# Side-chain replacements in a nanobody against a bacterial SET domain methyltransferase

This site on a bacterial SET domain-containing protein-lysine N-methyltransferase mixes acidic and basic side chains with aromatic rings and exposed backbone. A binder has to cover the nonpolar patches while compensating the polar groups it takes away from water. All structures and binding changes described here are computed predictions, not observations.

Target sequence: MKRVTVKVSKIQGKGVYALENIKKGEIVLEINDSHAVKDPSKLTKYQHEYECDYLADGKIVLMQPPERHINHSCDSSTYVKTIEGKRKVFAMKDIKKGDEITYDYSINGYNDGTFDCHCGSKNCRGVYQGNFFKLPKDLQIRYLPYLDNWFVKEHENEIDRLTRKH

Starting nanobody: QVQLVESGGGLVQAGGSLRLSCAASGSISSFRMLGWYRQAPGKQRELVAVIVNGKNTYYADSVEGRSTISSDNAKNTVYLQLSSLKPEDTAVYYCNAKNFGPRGRGEGDDYWGQGTQVTVSS

Computed backbone of the complex, before any changes:
């Protein structure tokens, strides 16, 4: 049984919404990364920008519903971790039936761009930052438990400096 | 505001080899995709090779098996090695460095060099 559905979002375009109450720490969904792009030269600019995800190992995949519709929020409800080679979306806090499922795109972000943020959260940063290490330091520290293991391993030096100086 | 400057182009005989270089004015390690494209007269610009997150490489069918893309983060330089060159490889070759707005939101970075001419004679 699905725990989520896709609907028109109050944040942007389509969004993902909870069909039931979800407790902190529970799996909300598993991300489907099985649609590998074999030949990126056949992708349009639109497909590169809007329909692809660029995985840690350098693979390009076509994002699948429902997870492709998960919007950014500065006061997010979920985070992503890789468990046994599969990316899973976990509840960061209790989520009520009918709530929009969001995550902070800055978590595990390094080479992403930026955009003006209109997520509507009380503590909205105004601008989404695509590099985790350019977030305010106190936020970087609060987000440490939610970083994926690959991100921690790849950025050990930056994370070590962050924890030593605070 | 990263500038990309290509070099290493020129005239080469068929069957020969070239190494193209792309020097960046800033860090290349912060870009999601680094690539080489080419445009022959009267044709659309096409992908030649791309390296994603510095780890996985993709090649156009027309150059697979006879090209190698690589990067040197210390020198902020991207390379394209071409071998077994054919007259149909004649084109202006462009270096590209890209980031994307996540899920298509906002602006990504998309920087292009001025291009370097490669001419392959028979």
């Amino acid at each position: 049984m699905k725990r989520v559905t896709v609907k028109v979002s109050k944040i942007q375009g389509k969004g993902v919404y909870a069909l039931e109450n979800i407790k902190k720490g529970e799996i909300v969904l598993e991300i489907n990364d099985s649609h590998a792009v074999k030949d990126p030269s056949k992708l349009t600019k639109y497909q590169h920008e809007y329909e692809c995800d660029y995985l840690a190992d350098g693979k390009i995949v076509l994002m699948q519903p429902p997870e492709r519709h998960i919007n950014h929020s500065c006061d997010s409800s979920t985070y992503v971790k890789t468990i046994e080679g599969k990316r899973k979306v976990f509840a960061m806090k209790d989520i009520k039936k009918g709530d929009e499922i969001t995550y902070d795109y800055s978590i595990n972000g390094y080479n992403d761009g930026t955009f003006d943020c209109h997520c509507g959260s009380k503590n909205c940063r105004g601008v989404y930052q695509g590099n985790f290490f350019k977030l305010p330091k106190d936020l970087q520290i609060r987000y440490l438990p939610y970083l994926d293991n690959w991100f921690v391993k790849e950025h050990e030096n930056e994370i070590d400096r962050l924890t030593r100086k605070h | 505001q990263v500038q990309l400057v290509e070099s290493g182009g020129g005239l080469v005989q068929a069957g020969g080899s070239l190494r193209l270089s792309c020097a960046a004015s800033g860090s290349i390690s912060s870009f999601r995709m680094l690539g080489w494209y080419r445009q022959a007269p009267g044709k659309q610009r096409e992908l030649v090779a791309v390296i994603v997150n510095g780890k996985n490489t993709y090649y156009a069918d027309s150059v697979e098996g006879r090209s190698t893309i690589s990067s040197d983060n210390a020198k902020n330089t991207v390379y394209l090695q071409l071998s077994s060159l054919k007259p149909e490889d004649t084109a202006v070759y462009y270096c590209n460095a890209k980031n994307f707005g996540p899920r298509g939101r906002g602006e990504g970075d998309d920087y292009w060099g001025q291009g370097t001419q490669v001419t392959v004679s028979s």

Numbering runs sequentially along each chain, without an antibody scheme. Replacements are always in the binder, and each round is compared with the working design, the best so far.

## Round 1: N56->R

The predicted effect of N56->R, in CDR2, is that binding gets stronger. Asparagine rests against target G58 and hydrogen-bonds to its backbone. Arginine gives up that bond but extends the packing to target K59 and forms a salt bridge with target D57. Its greater reach plausibly outweighs the like charge of K59. The replacement is kept.

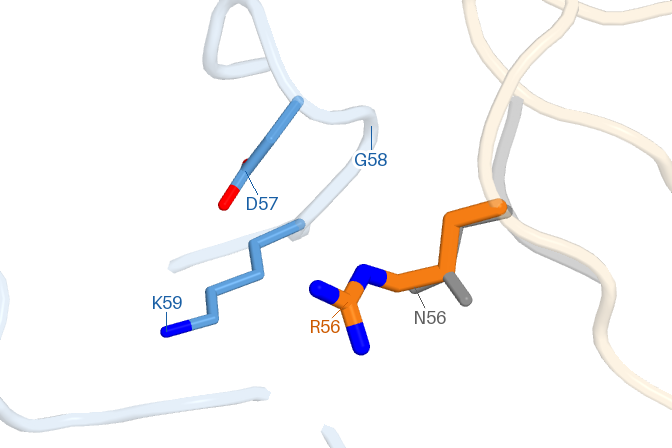
N56->R beside target D57, G58 and K59, with the old side chain gray, the new one orange and target residues blue. In every panel, a dashed line is a polar contact in that particular model; only those that persist from model to model count as bonds in the text.

## Round 2: E107->Y

E107->Y, in CDR3, is predicted to improve binding. Glutamate only grazes target G113 and T114, whereas tyrosine lies against target E49. Binder R103 also gains a hydrogen bond to the backbone of target E67, while binder G104 loses its bonds to target E49 and Y50. The gain may therefore reflect the loop resettling as much as the ring itself. Tyrosine is carried forward.

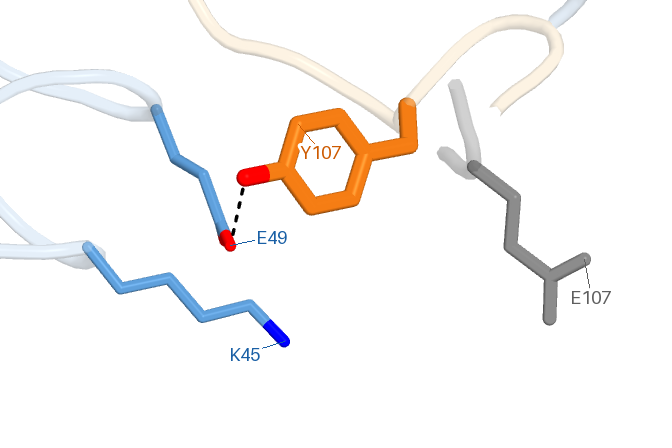
E107->Y with target K45 and E49.

## Round 3: P102->Y

Bearing P102->Y in CDR3, the binder is expected to bind less strongly. Proline nestles against target Y105 and Y128, but tyrosine keeps only Y105. The compact proline ring probably fits these aromatics better and may also steady the loop. Proline stays.

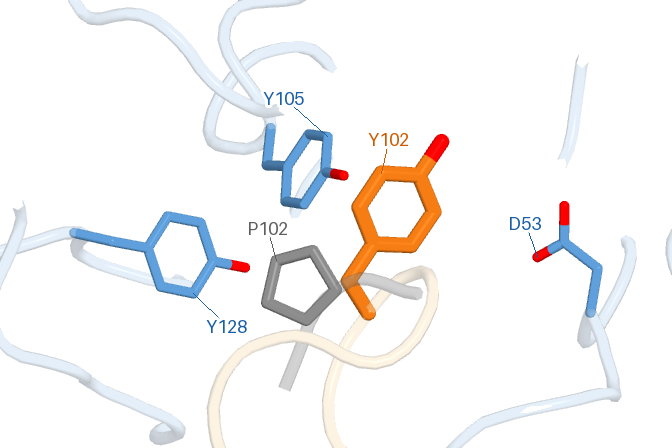
P102->Y with target D53, Y105 and Y128.

## Round 4: Y58->N

Of the working design and the CDR2 variant Y58->N, the better predicted binder is the working design, by far. Tyrosine covers target P40 and I60 and hydrogen-bonds to the backbone of target G58 and I60. Asparagine retains only P40 and is presumably too short for the rest. A new bond from binder S30 to target D112 does not compensate, and the variant is dropped.

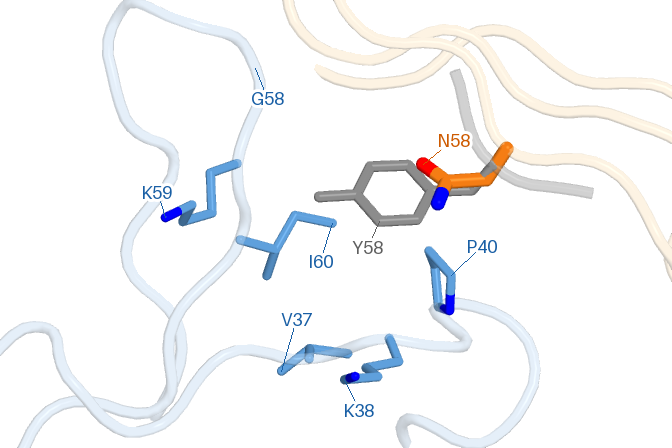
Y58->N with target P40, G58 and I60.

## Round 5: R56->D and G104->R

Following R56->D in CDR2 and G104->R in CDR3, the complex shows severely impaired binding in the model. No reliable binding arrangement emerges. Previously, R56 lies along target G58 and K59, and G104 just brushes target E49 and Y50. Aspartate might be repelled by target D57, or arginine might crowd the loop, but the effects cannot be separated. Neither is kept.

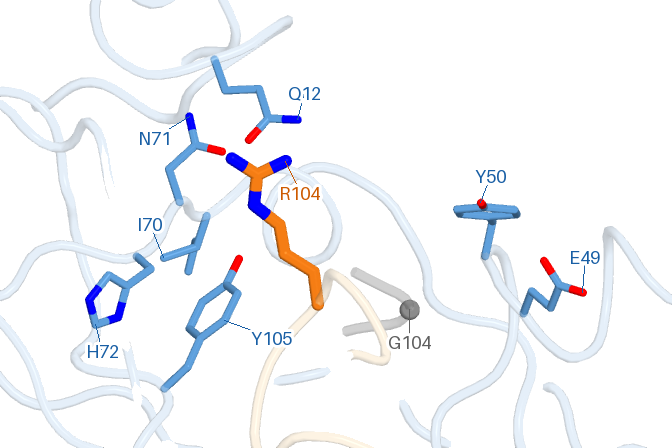
G104->R, with the variant laid onto the earlier design's pose, near target E49, Y50 and N71.

## Round 6: R103->K and R105->W

The expected effect of R103->K with R105->W, both in CDR3, is that binding gets neither stronger nor weaker. Like arginine, K103 contacts target M63 and Y105 and bonds to the backbone of target I70. It trades a backbone bond at target E67 for one at R68 and packs along R68 to I70. W105 exchanges hydrogen bonds to target Q12 and N71 for contact with target F115. Gains and losses may cancel, and both arginines stay.

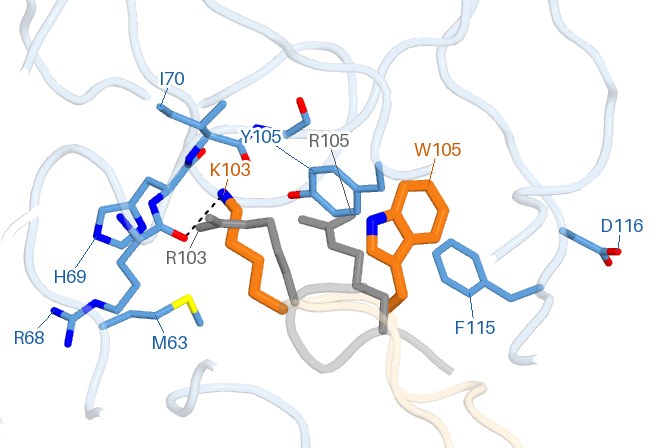
R103->K and R105->W with target M63, R68, I70, N71 and F115.

## Round 7: Y58->L

Y58->L, in CDR2, is predicted to weaken binding greatly. Leucine touches target P40, as binder M33 now does, but loses target I60 and the backbone hydrogen bonds. A nonpolar side chain seems no better a stand-in for tyrosine than a small polar one. Tyrosine remains.

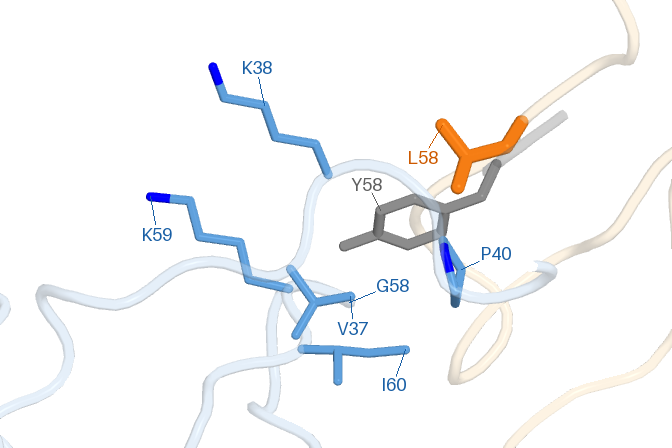
Y58->L with target P40, G58 and I60.

## Round 8: K55->W

Bearing K55->W in CDR2, the binder is expected to bind far less strongly. Lysine lies against target D57 and forms a salt bridge with target E154. With tryptophan, the complex cannot be modelled with confidence. A bulky neutral ring probably suits this acidic spot poorly, and lysine is retained.

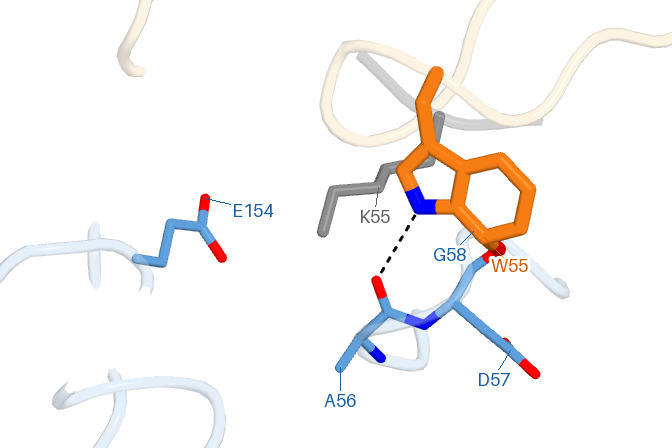
K55->W with target D57 and E154.

## Round 9: S29->A

Between the working design and the CDR1 variant S29->A, the prediction favors neither. Both side chains only skim target Y110, so the serine hydroxyl appears to contribute little. Serine stays.

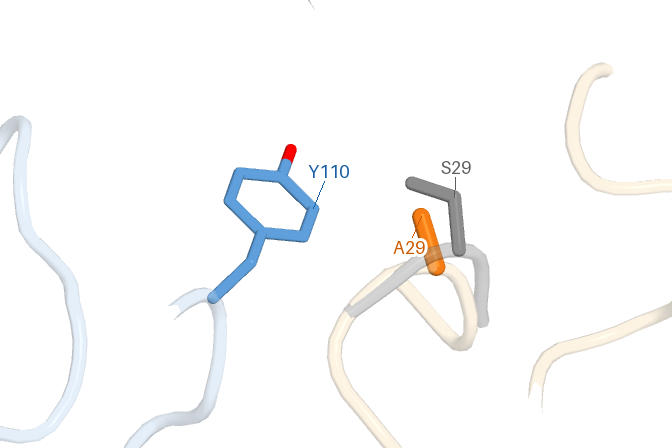
S29->A with target Y110.

## Round 10: R105->Y

Following R105->Y in CDR3, the complex shows essentially unchanged predicted binding. Tyrosine preserves arginine's hydrogen bonds to target Q12 and N71 and adds packing on target Q12, Y105 and F115. Binder G104 also regains its backbone bond with target E49. The contacts do not explain why this brings no benefit. Arginine stays.

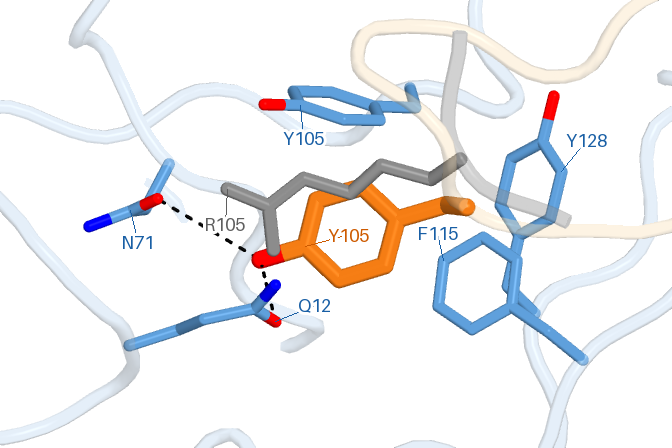
R105->Y with target Q12, N71, Y105 and F115.

## Round 11: K55->T

The computed effect of K55->T, in CDR2, is that binding gets weaker. Threonine hydrogen-bonds to the backbone of target D57 and G58 but gives up the packing on D57 and the salt bridge with target E154. Binder R105 also loses its bond to target N71. Taken with tryptophan, this suggests a preference for a long, flexible, positive side chain. Lysine remains.

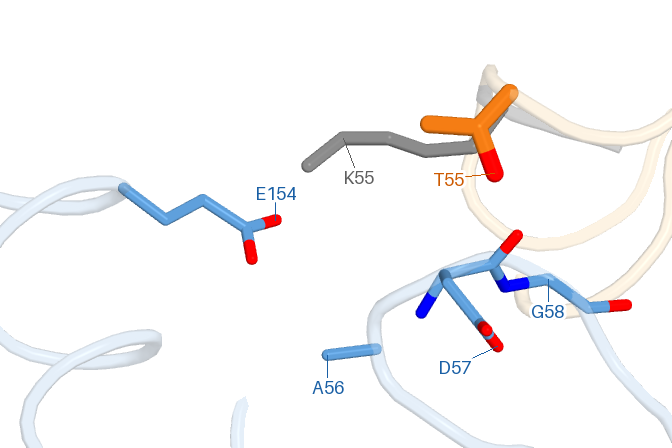
K55->T with target D57, G58 and E154.

## Round 12: K98->R and G101->Y

K98->R with G101->Y, both in CDR3, is predicted to improve binding. Position 98 has no lasting target contact before or after, and neither has the glycine. The new tyrosine spreads across target G113, T114 and F115 and hydrogen-bonds to the T114 backbone, while binder N99 bonds to the backbone of target N111. Covering unused surface is a plausible explanation, although neither replacement is tested alone. Both are carried forward.

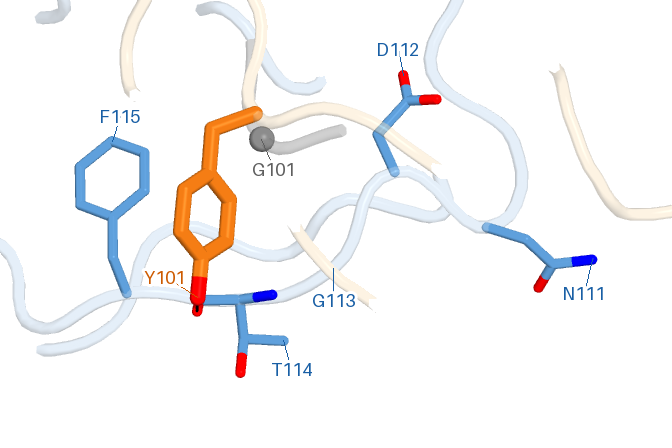
G101->Y with target G113, T114 and F115.

## Round 13: Y107->E

Bearing Y107->E in CDR3, the binder is expected to bind with about the same strength. Glutamate lies against target E49 as tyrosine does, despite the like charge, and binder D61 loses a salt bridge with target K42. This reverses round 2 without an evident cost, so tyrosine's advantage appears to depend on the surrounding loop. The working design keeps tyrosine.

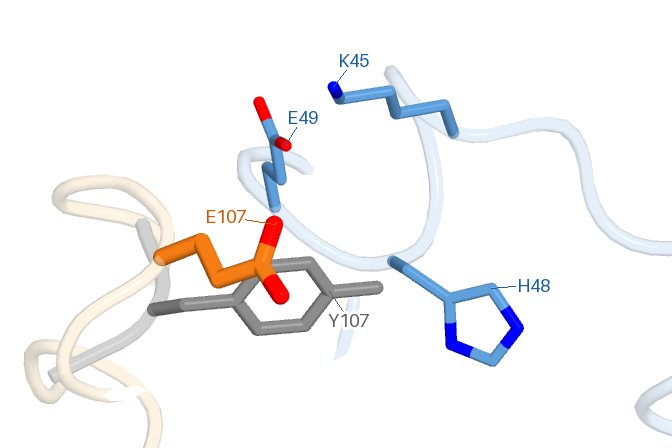
Y107->E with target K45, H48 and E49.

## Round 14: Y58->L

Of the current working design and its CDR2 variant Y58->L, the working design is the much better predicted binder. This time leucine touches both target P40 and I60, and binder N53 gains a bond to the backbone of target Y54. Tyrosine's bonds to the target G58 and I60 backbone are still missing, which points to those bonds, or the ring's shape, as the requirement. Leucine is dropped.

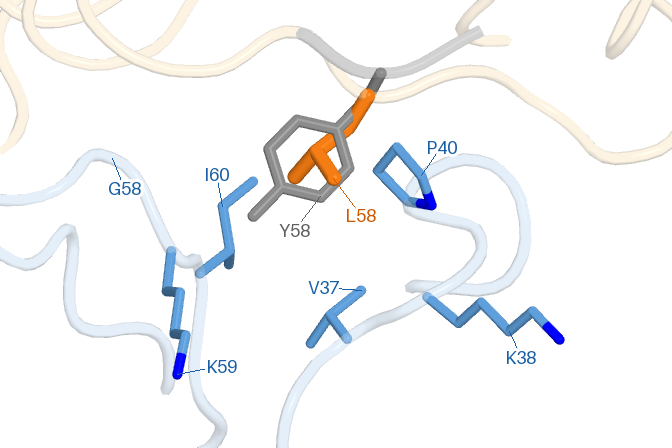
Y58->L with target P40, G58 and I60.

## Round 15: S30->F

Following S30->F in CDR1, modelled binding is about the same. Serine touches target N111, and phenylalanine extends that contact to target Y110. As at neighboring position 29, the side chain seems to matter little, perhaps because it sits at the interface rim. Serine stays.

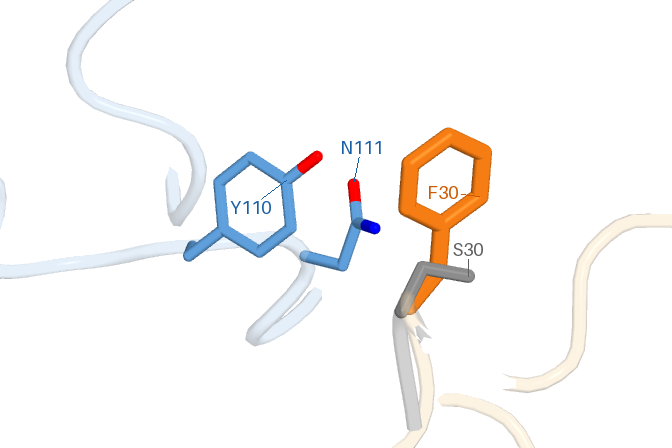
S30->F with target Y110 and N111.

## Round 16: Y58->L and R105->L

The predicted effect of Y58->L in CDR2 with R105->L in CDR3 is that binding gets much weaker. No dependable pose is found. Leucine side chains cannot supply the hydrogen bonds that Y58 makes to the target G58 and I60 backbone, or that R105 makes to target N71 and Y105. Y58->L is already very costly in predictions by itself, so the part played by R105->L is unknown. Neither is kept.

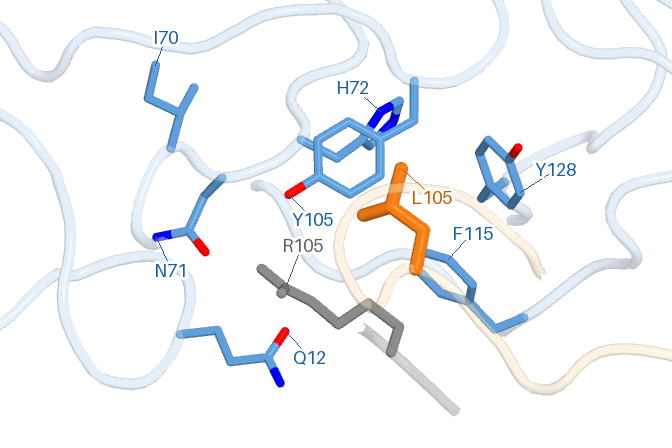
R105->L, with the variant laid onto the earlier design's pose, near target N71, Y105 and F115.

## Round 17: G108->A

G108->A, in CDR3, is predicted to improve binding. Glycine has no persistent contact, whereas alanine's methyl group meets target N111 and may also stiffen the loop. Binder S30 gains packing on target Y110, and binder R32 and M33 on target Y54. Meanwhile, binder N53 loses its bond to the target L55 backbone, and the salt bridges from binder R32 to target D112 and binder K55 to target E154 disappear. Lysine's value at 55 thus seems to go beyond that one pairing. Alanine is carried forward.

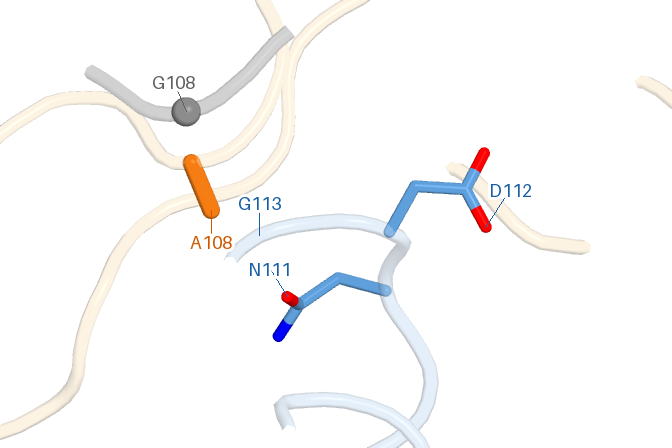
G108->A with target N111, D112 and G113.

## Round 18: Y107->K

Bearing Y107->K in CDR3, the binder is expected to bind far less strongly. Y107 lies against target E49 and bonds to it through its own backbone. Lysine might seem a natural partner for that glutamate, yet it holds no stable contact, and the pose shifts. Binder K55 recovers its salt bridge with target E154, but binder S30 leaves target Y110 and binder N53 leaves target A56. Why glutamate is tolerated here and lysine is not remains unclear. Tyrosine stays.

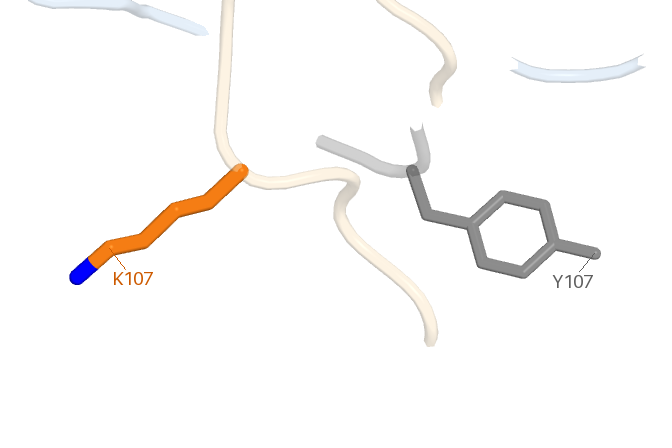
Y107->K, with the old binder laid onto the new pose and no target residue close enough to be drawn.

## What this target wants from a binder

The best design is the one from round 17, combining N56->R, K98->R, G101->Y, E107->Y and G108->A. It is predicted to bind far better than the starting nanobody, with a confidently modelled interface.

Final nanobody: QVQLVESGGGLVQAGGSLRLSCAASGSISSFRMLGWYRQAPGKQRELVAVIVNGKRTYYADSVEGRSTISSDNAKNTVYLQLSSLKPEDTAVYYCNARNFYPRGRGYADDYWGQGTQVTVSS

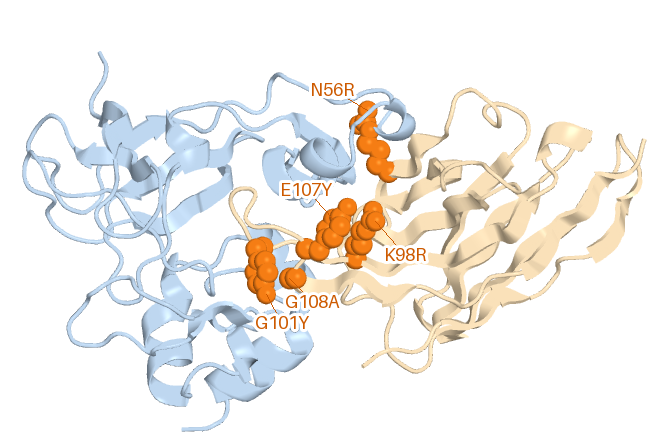
The final complex, with the target pale blue, the binder pale orange and side chains that differ from the start as orange spheres.

In CDR2, the predictions favor tyrosine at 58 above all, since it both covers target P40 and I60 and bonds to the target backbone. They also favor long, positive side chains around target D57 to K59, with lysine at 55 and arginine at 56.

In CDR3, they favor proline at 102 against target Y105 and alanine at 108 against target N111. Tyrosine at 101 over target G113 to F115 is favored too, though tested only with R98. Position 107 accepts tyrosine or glutamate, both of which stay against target E49. Binder positions 29, 30 and 105 tolerate some change without predicted gain, as does 103 when changed with 105.

The predictions argue against asparagine or leucine at 58, tryptophan or threonine at 55, tyrosine at 102, lysine at 107, and D56 combined with R104. On this surface, neither an extra contact nor a seemingly complementary charge is enough to ensure better predicted binding.